A binder for this site has to cover greasy side chains, including leucine, isoleucine, valine and methionine, while satisfying the charged and polar groups scattered among them. The site spans a helix, strands and loops of an AsnC/Lrp ligand binding domain-containing transcription regulator from unclassified Chloroflexota. All structures here are models, so every effect on binding is a prediction, not a measurement.

Target: MGLRAYFLVTLGDHMEQHKSIDMVRQLEEMPEVDFVDPVIGRRDMVIMVVAPVTVQATANKIRAREGIKDLEVLRVVSMLEHHHPSKREPVRVLVPSSV

Starting nanobody: EVQLLESGGGLVQAGDSLRLSCAASGRILLVYSMGWFRQAPGKEREFVAAIDFLRDSTYYADSVKGRFTISRDNAKNTVYLQMNSLKPEDTAIYYCAASHTSDKDLINVQAAYLYWGQGTQVTVSS

Modelled complex:
């Protein structure tokens, strides 16, 4: 059990595709990372993190990786007592990014 | 934004081979799969083959298994469809498509592909 956060990530414009692929694989292997979702919008990726004490060490580790332009931390605040299993299923955004 | 440019179509005889190419450009760093669909006159567009870059896996429609091979050249951001033992029923416009998905249950789903090429005609005469 631990603190939960979403990391909103923007990747550098010059990042090569194979490096993006390798990064996602490496992030998915980190024990504190629940999931990594590519997204369409102002950000490139959302990472769900669960850490035992603080998410800042994980944020700093990820922020330091080559290709990360920006990382914003959104701490999860629970309004109700819940016991949620992870419900990670990739959800594709059906609207093409033209914005 | 992602642009796809197909090439390699043409007129061939049954039993011949062709190789289609699809070059991807633009902001492709989050494109995790590419594939081929085809549409014969008067028919709906159907899945042919796809490659998932994140999982290093390939997928084929039953009608082309063993005859078609999809592959990728990472240095050129290009996906190929090698089509062997071509049959008249393979005659169609072949479309390259790209997706952000890395989900085996969506890889053959047309709606999961957000970017499409212009299509290249393959005609197989008997």
């Amino acid at each position: 059990m631990g603190l939960r956060a979403y990391f909103l990530v923007t990747l550098g414009d010059h990042m090569e595709q194979h490096k993006s692929i390798d990064m996602v694989r490496q992030l998915e292997e980190m024990p504190e990372v629940d999931f990594v979702d590519p997204v369409i919008g102002r950000r490139d990726m959302v990472i769900m993190v669960v850490a035992p004490v603080t998410v800042q060490a994980t944020a700093n580790k990820i922020r330091a990786r080559e290709g990360i332009k920006d990382l914003e931390v959104l701490r999860v605040v629970s309004m109700l007592e819940h016991h949620h299993p992870s419900k990670r299923e990739p959800v594709r955004v059906l609207v093409p990014s033209s914005v | 934004e992602v642009q796809l440019l197909e090439s390699g179509g043409g007129l061939v005889q049954a039993g011949d081979s062709l190789r289609l190419s699809c070059a991807a450009s633009g902001r492709i760093l989050l494109v995790y799969s590419m594939g081929w669909f085809r549409q014969a006159p008067g028919k709906e567009r159907e899945f042919v083959a796809a490659i998932d870059f994140l999982r290093d896996s390939t997928y084929y429609a039953d009608s082309v298994k063993g005859r078609f091979t999809i592959s990728r050249d990472n240095a050129k951001n290009t996906v190929y469809l090698q089509m062997n033992s071509l049959k008249p029923e393979d005659t169609a416009i072949y479309y390259c498509a790209a997706s952000h998905t890395s989900d085996k249950d969506l890889i053959n789903v047309q709606a999961a592909y957000l970017y499409w090429g212009q299509g290249t005609q393959v005609t197989v005469s008997s």

Numbering runs sequentially along each chain, without an antibody scheme. Each candidate is compared with the parent, the best design so far.

## Candidate 1

Would L30S + V31N be preferred over the parent? No, the parent is predicted to bind far better. In its CDR1, L30 rests against target D44 and the V31 backbone hydrogen-bonds to target Q17. The candidate cannot be placed reliably, perhaps because two polar side chains replace nonpolar surface.

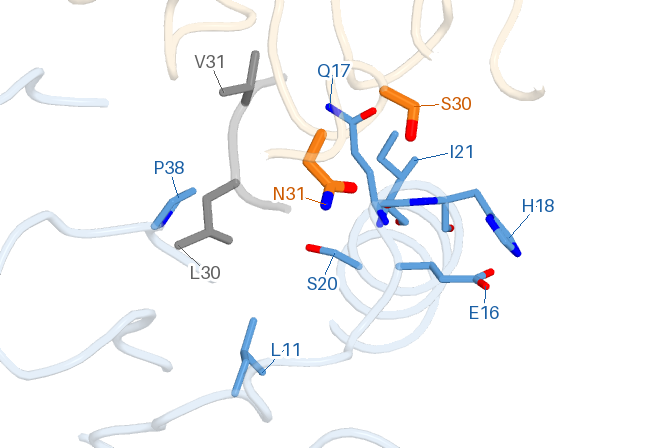
L30S + V31N overlaid on the parent's pose near target L11, Q17, S20 and P38, with old side chains gray, new ones orange and target residues blue. These views use one predicted model apiece and draw its polar contacts as dashes; the description keeps to bonds found in a majority of the models.

## Candidate 2

What does R27H + V31Y do to the interaction? It loosens it greatly in the prediction, leaving the pose uncertain. Binder R27 forms salt bridges with target D13 and D44, which a shorter, mostly neutral histidine is unlikely to replace. Tyrosine's bulk may also contribute.

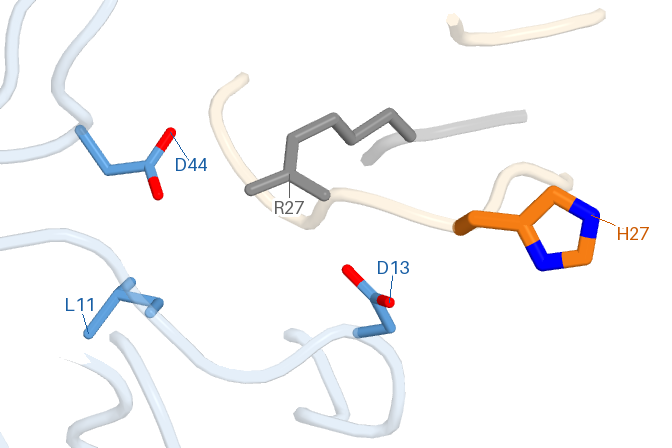
R27H beside target L11, D13 and D44.

## Candidate 3

What would you expect from I28T + A111L? Expect weaker binding, with no dependable pose. Binder I28 lies against target Q17 and bonds to it through the backbone; threonine offers less nonpolar surface. A111, in CDR3, has no steady contact, but its edit cannot be excluded as a cause.

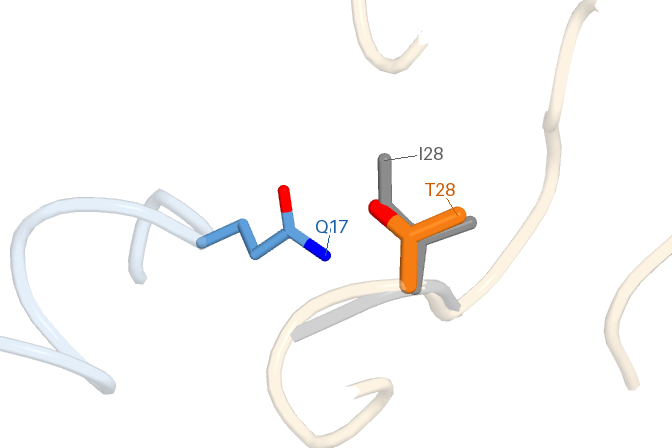
I28T beside target Q17.

## Candidate 4

Would L29G + F53L bind any differently? No, essentially no differently, as modelled. Glycine gives up contact with target L11 and M15 but keeps the backbone bond to target S20, while L53 in CDR2 only grazes target Q17, I21 and R25. New contacts may compensate: binder Y32 with target S20, and binder L114 with target I40.

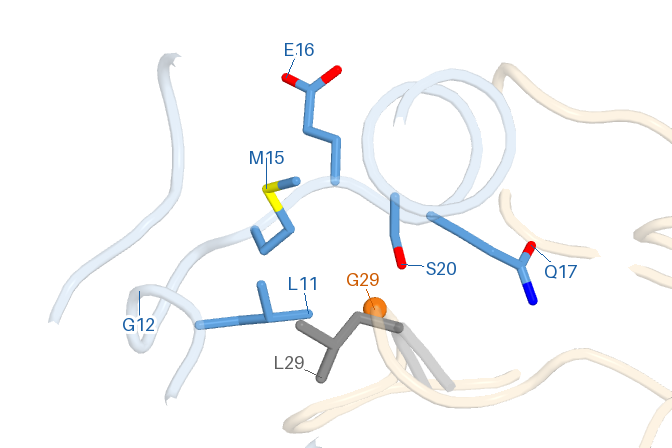
L29G near target L11, M15 and S20.

## Candidate 5

Would S33R + A112G be preferred? Yes, it is predicted to bind better and becomes the parent. Neither position steadily touches the target, before or after, so the effect is probably indirect. Binder L29 and L30 now lie against target S20, whose backbone partner switches from L29 to L30. Binder Y32 loses its bond to S20, and binder F53 leaves target Q17.

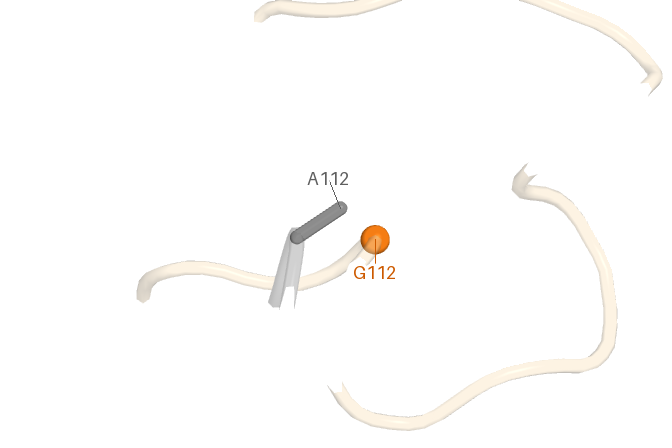
A112G, with no target residue close enough to draw.

## Candidate 6

What does L30Y + Y115I do to the interaction? The prediction is a much looser one, without a trustworthy pose. Binder L30 now nestles among target L11, S20, P38, D44 and M45, where a hydroxyl-bearing ring may fit poorly. Binder Y115 only brushes target I40, making it the less obvious suspect.

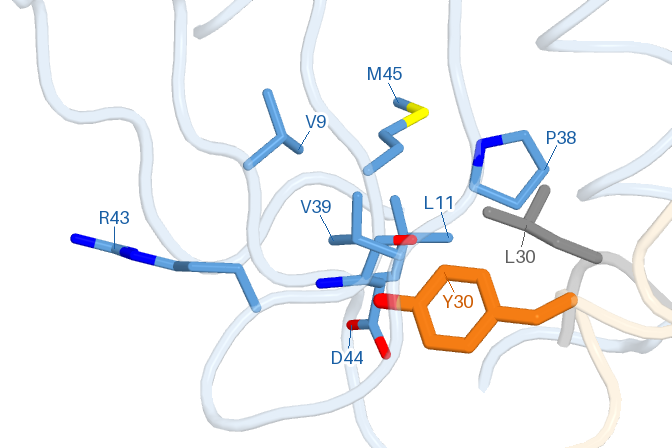
L30Y overlaid on the parent's pose near target L11, P38, D44 and M45.

## Candidate 7

What would you expect from V31I + R33A? Expect stronger binding; this becomes the parent, retaining G112. Binder position 31 keeps its backbone bond to target Q17, and position 33 still has no steady contact. The contacts do not explain the gain, though a slightly larger side chain at 31 or a smaller one at 33 could help the loop settle.

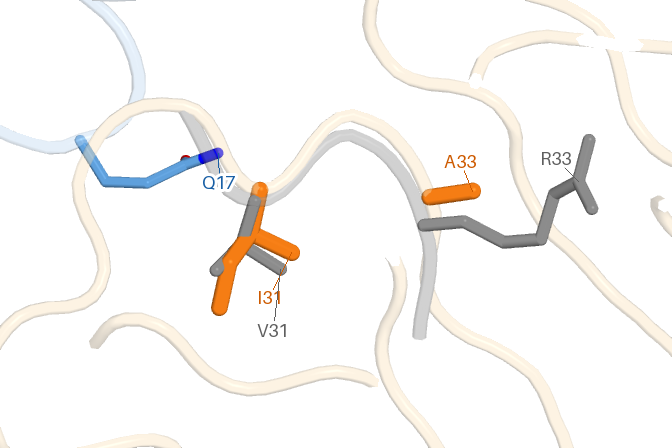
V31I + R33A near target Q17.

## Candidate 8

Would L54E + H100L bind any differently? Yes, far more weakly in the model, which finds no reliable placement. Binder L54 covers target I21 and V24, an unwelcoming place for a carboxylate. The contact between binder H100 and target P38 is also at stake.

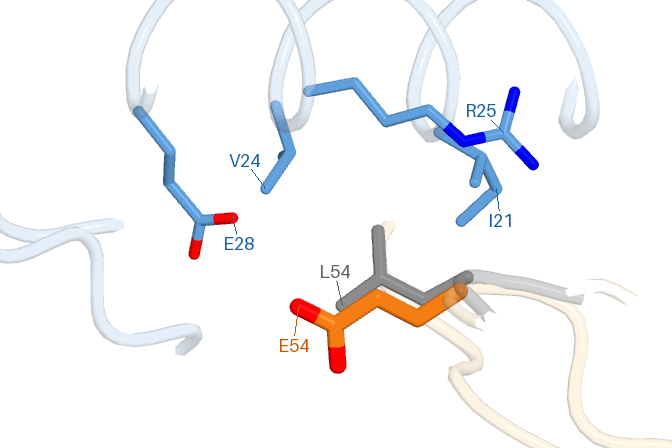
L54E overlaid on the parent's pose near target I21, V24, R25 and E28.

## Candidate 9

Would I28Y + L29Q be preferred? No, predicted binding is far worse and the pose is unresolved. The parent's I28 meets target Q17, and its L29 meets target L11, M15 and S20. Since glycine was tolerated at 29 in an earlier pair, added bulk or misplaced polarity seems likelier than simple loss of leucine.

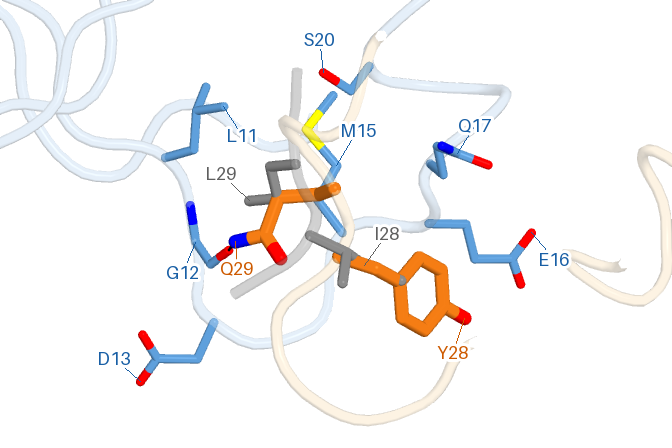
I28Y + L29Q near target L11, M15, Q17 and S20.

## Candidate 10

What does L29V + L54G do to the interaction? It is predicted to loosen it greatly. Valine keeps leucine's partners, whereas glycine keeps the backbone bond to target R25 but uncovers target I21 and V24, which suggests position 54 matters more. Binder L30, Y32 and H100 also lose touch with target M45, V24 and P38, respectively.

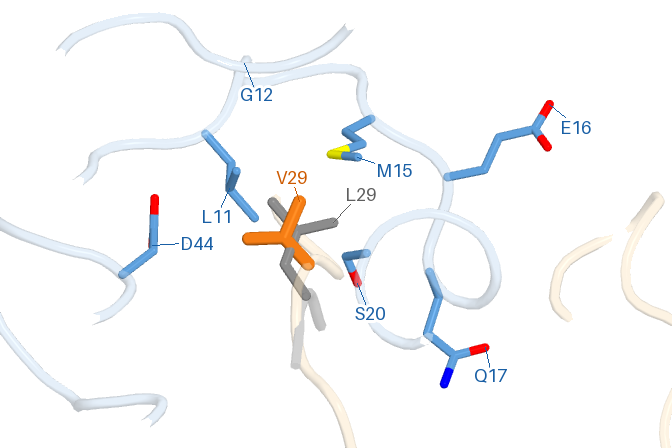
L29V near target L11, M15 and S20.

## Candidate 11

What would you expect from L114I + Y115T? Expect weaker binding. In CDR3, I114 still meets target I40, but T115 loses tyrosine's faint contact with it. Binder L54 also slips off target I21, so the cost may extend beyond the edited loop.

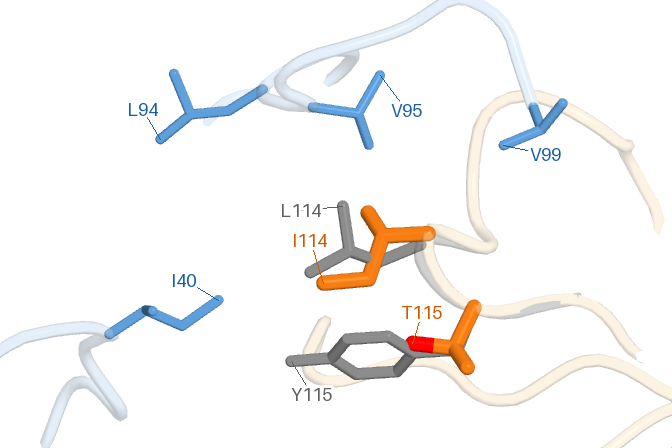
L114I + Y115T near target I40, L94 and V95, with the parent overlaid on the new pose.

## Candidate 12

Would I28A + I31Y bind any differently? Yes, much more weakly by prediction, with no settled pose. Both parent residues engage target Q17, I28 by close contact and I31 by a backbone bond. Alanine removes surface, and tyrosine may crowd the loop.

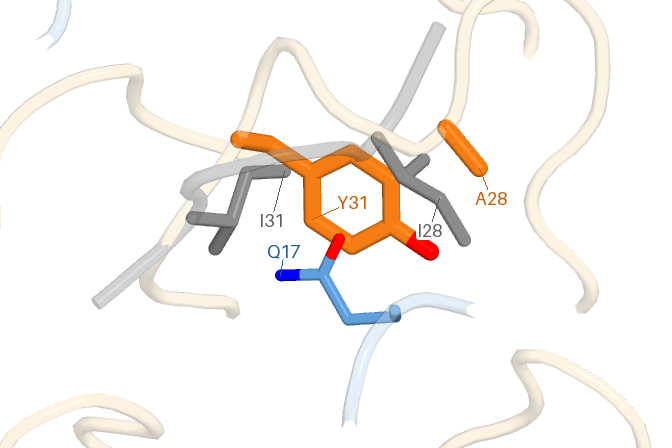
I28A + I31Y beside target Q17.

## Candidate 13

Would L29H + I31F be preferred? No, the parent is expected to bind far better. Histidine keeps target L11 and M15 and bonds to the target's G12 backbone, F31 keeps the bond to target Q17, and other polar contacts appear. Yet binder R27 and L30 lose hold of target L11, and L30 loses its bond to target S20. The new bonds apparently cannot pay for this rearrangement.

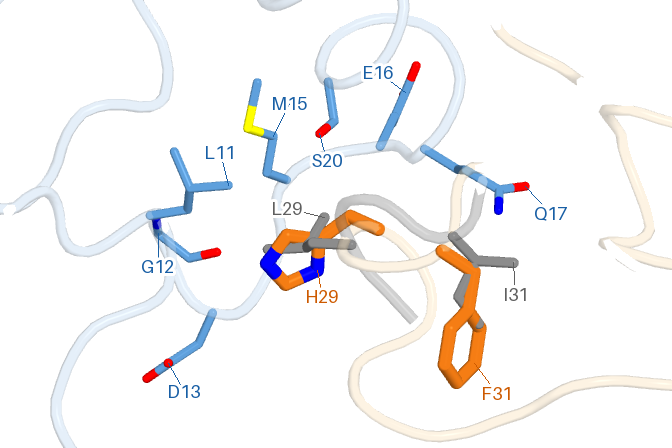
L29H + I31F near target L11, G12, M15, Q17 and S20.

## Candidate 14

What does L30F + Y32L do to the interaction? It loosens it sharply in the model. Phenylalanine keeps leucine's partners and adds target V24, but L32 retains only target I21, giving up V24 and P38. The pose shifts: binder F53 and L54 leave I21, and F53 loses its bond to target R25. A gain in one loop may thus disturb another.

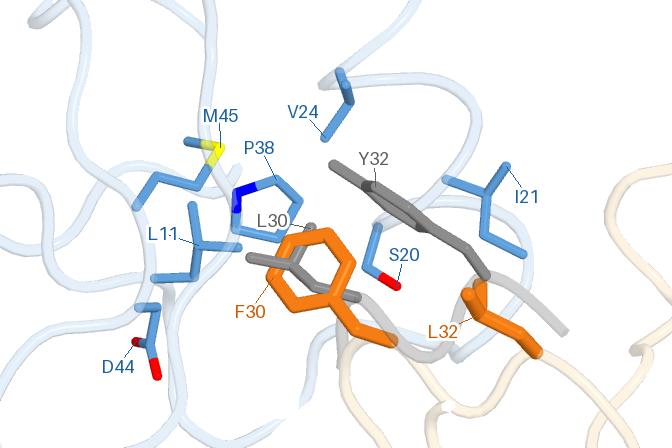
L30F + Y32L near target L11, I21, V24, P38 and M45.

## Candidate 15

What would you expect from L29M + L30M? Expect much weaker binding. Binder M29 loses contact with target L11, binder M30 lets go of target S20, and the backbone bond to S20 returns to position 29. Binder R27 also loses its bond to L11. Flexible methionine may hold this loop less well than branched leucine, although both are greasy.

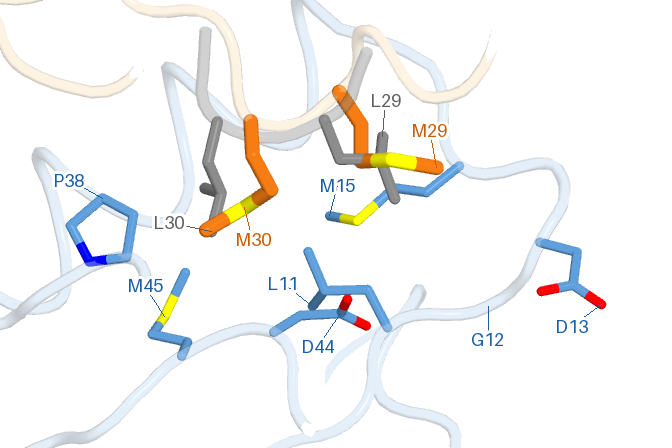
L29M + L30M near target L11, M15, P38, D44 and M45.

## Candidate 16

Would R27F + L114K bind any differently? Yes, it is predicted to bind far more weakly, and its placement is unclear. Phenylalanine cannot reproduce arginine's salt bridges to target D13 and D44 or its bond to the target's L11 backbone. Lysine meanwhile brings charge to where leucine meets nonpolar target I40.

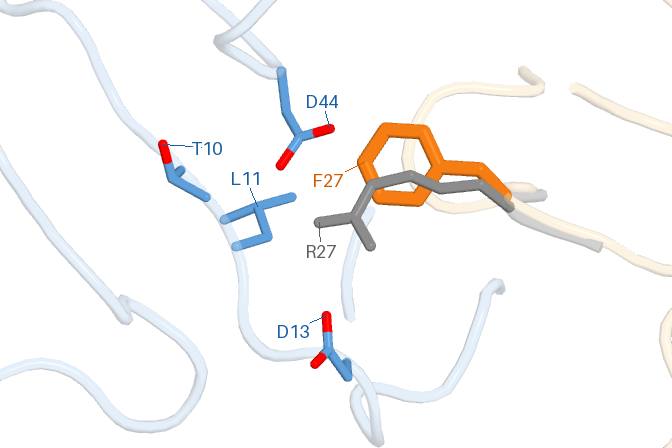
R27F overlaid on the parent's pose near target L11, D13 and D44.

## Candidate 17

Would I31V + K104R be preferred? No, the parent is predicted to bind far better. Binder V31 keeps the backbone bond to target Q17, and CDR3 position 104 has no steady contact either way. The contacts leave this large drop unexplained. It fits a preference for isoleucine at 31, but neither edit is tested alone.

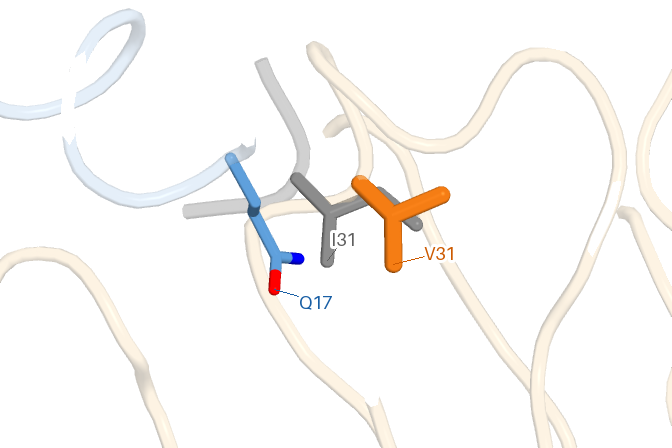
I31V beside target Q17.

## Candidate 18

What does L29F + L54D do to the interaction? The model loosens it greatly and gives no credible pose. Phenylalanine may crowd the space by target L11, M15 and S20, while aspartate brings charge to target I21 and V24.

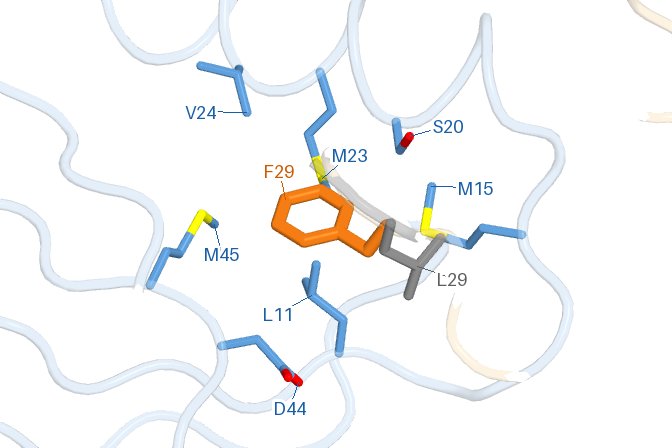
L29F near target L11, M15 and S20.

## What this target wants

The best design is candidate 7, carrying V31I + S33A + A112G relative to the start. It is predicted to bind far better than the start, with a confidently modelled interface.

Final nanobody: EVQLLESGGGLVQAGDSLRLSCAASGRILLIYAMGWFRQAPGKEREFVAAIDFLRDSTYYADSVKGRFTISRDNAKNTVYLQMNSLKPEDTAIYYCAASHTSDKDLINVQAGYLYWGQGTQVTVSS

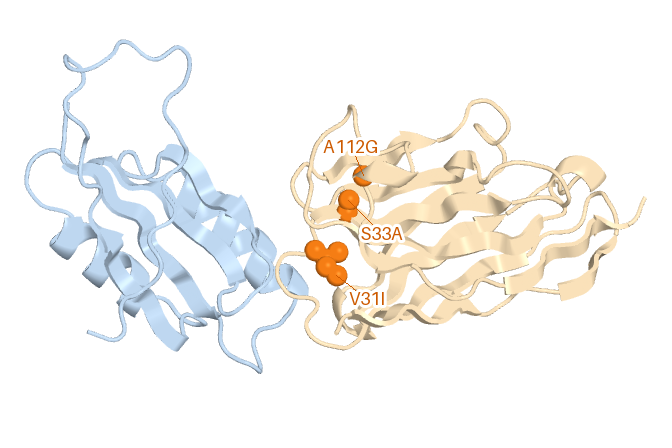
The final complex, with the target pale blue, the binder pale orange and side chains that differ from the start as orange spheres.

The predictions favor a CDR1 with R27 pairing with target D13 and D44, I28 against target Q17, L30 among target L11, P38 and M45, and Y32 across target I21, V24 and P38. Binder position 29 suits leucine, though glycine is tolerated alongside F53L. The favored combination also includes I31, A33 and G112, none of which works through an evident side-chain contact.

Beyond CDR1, the models favor nonpolar L54 over target I21 and V24, supported by binder F53, with binder D56 pairing with target R25. In CDR3, H100 meets target P38 and L114 meets target I40.

They disfavor removing the charge at binder position 27, placing new aromatic rings at 28 through 31, and putting acids or glycine at 54. Because every edit comes paired with another, these preferences remain inferences about individual positions.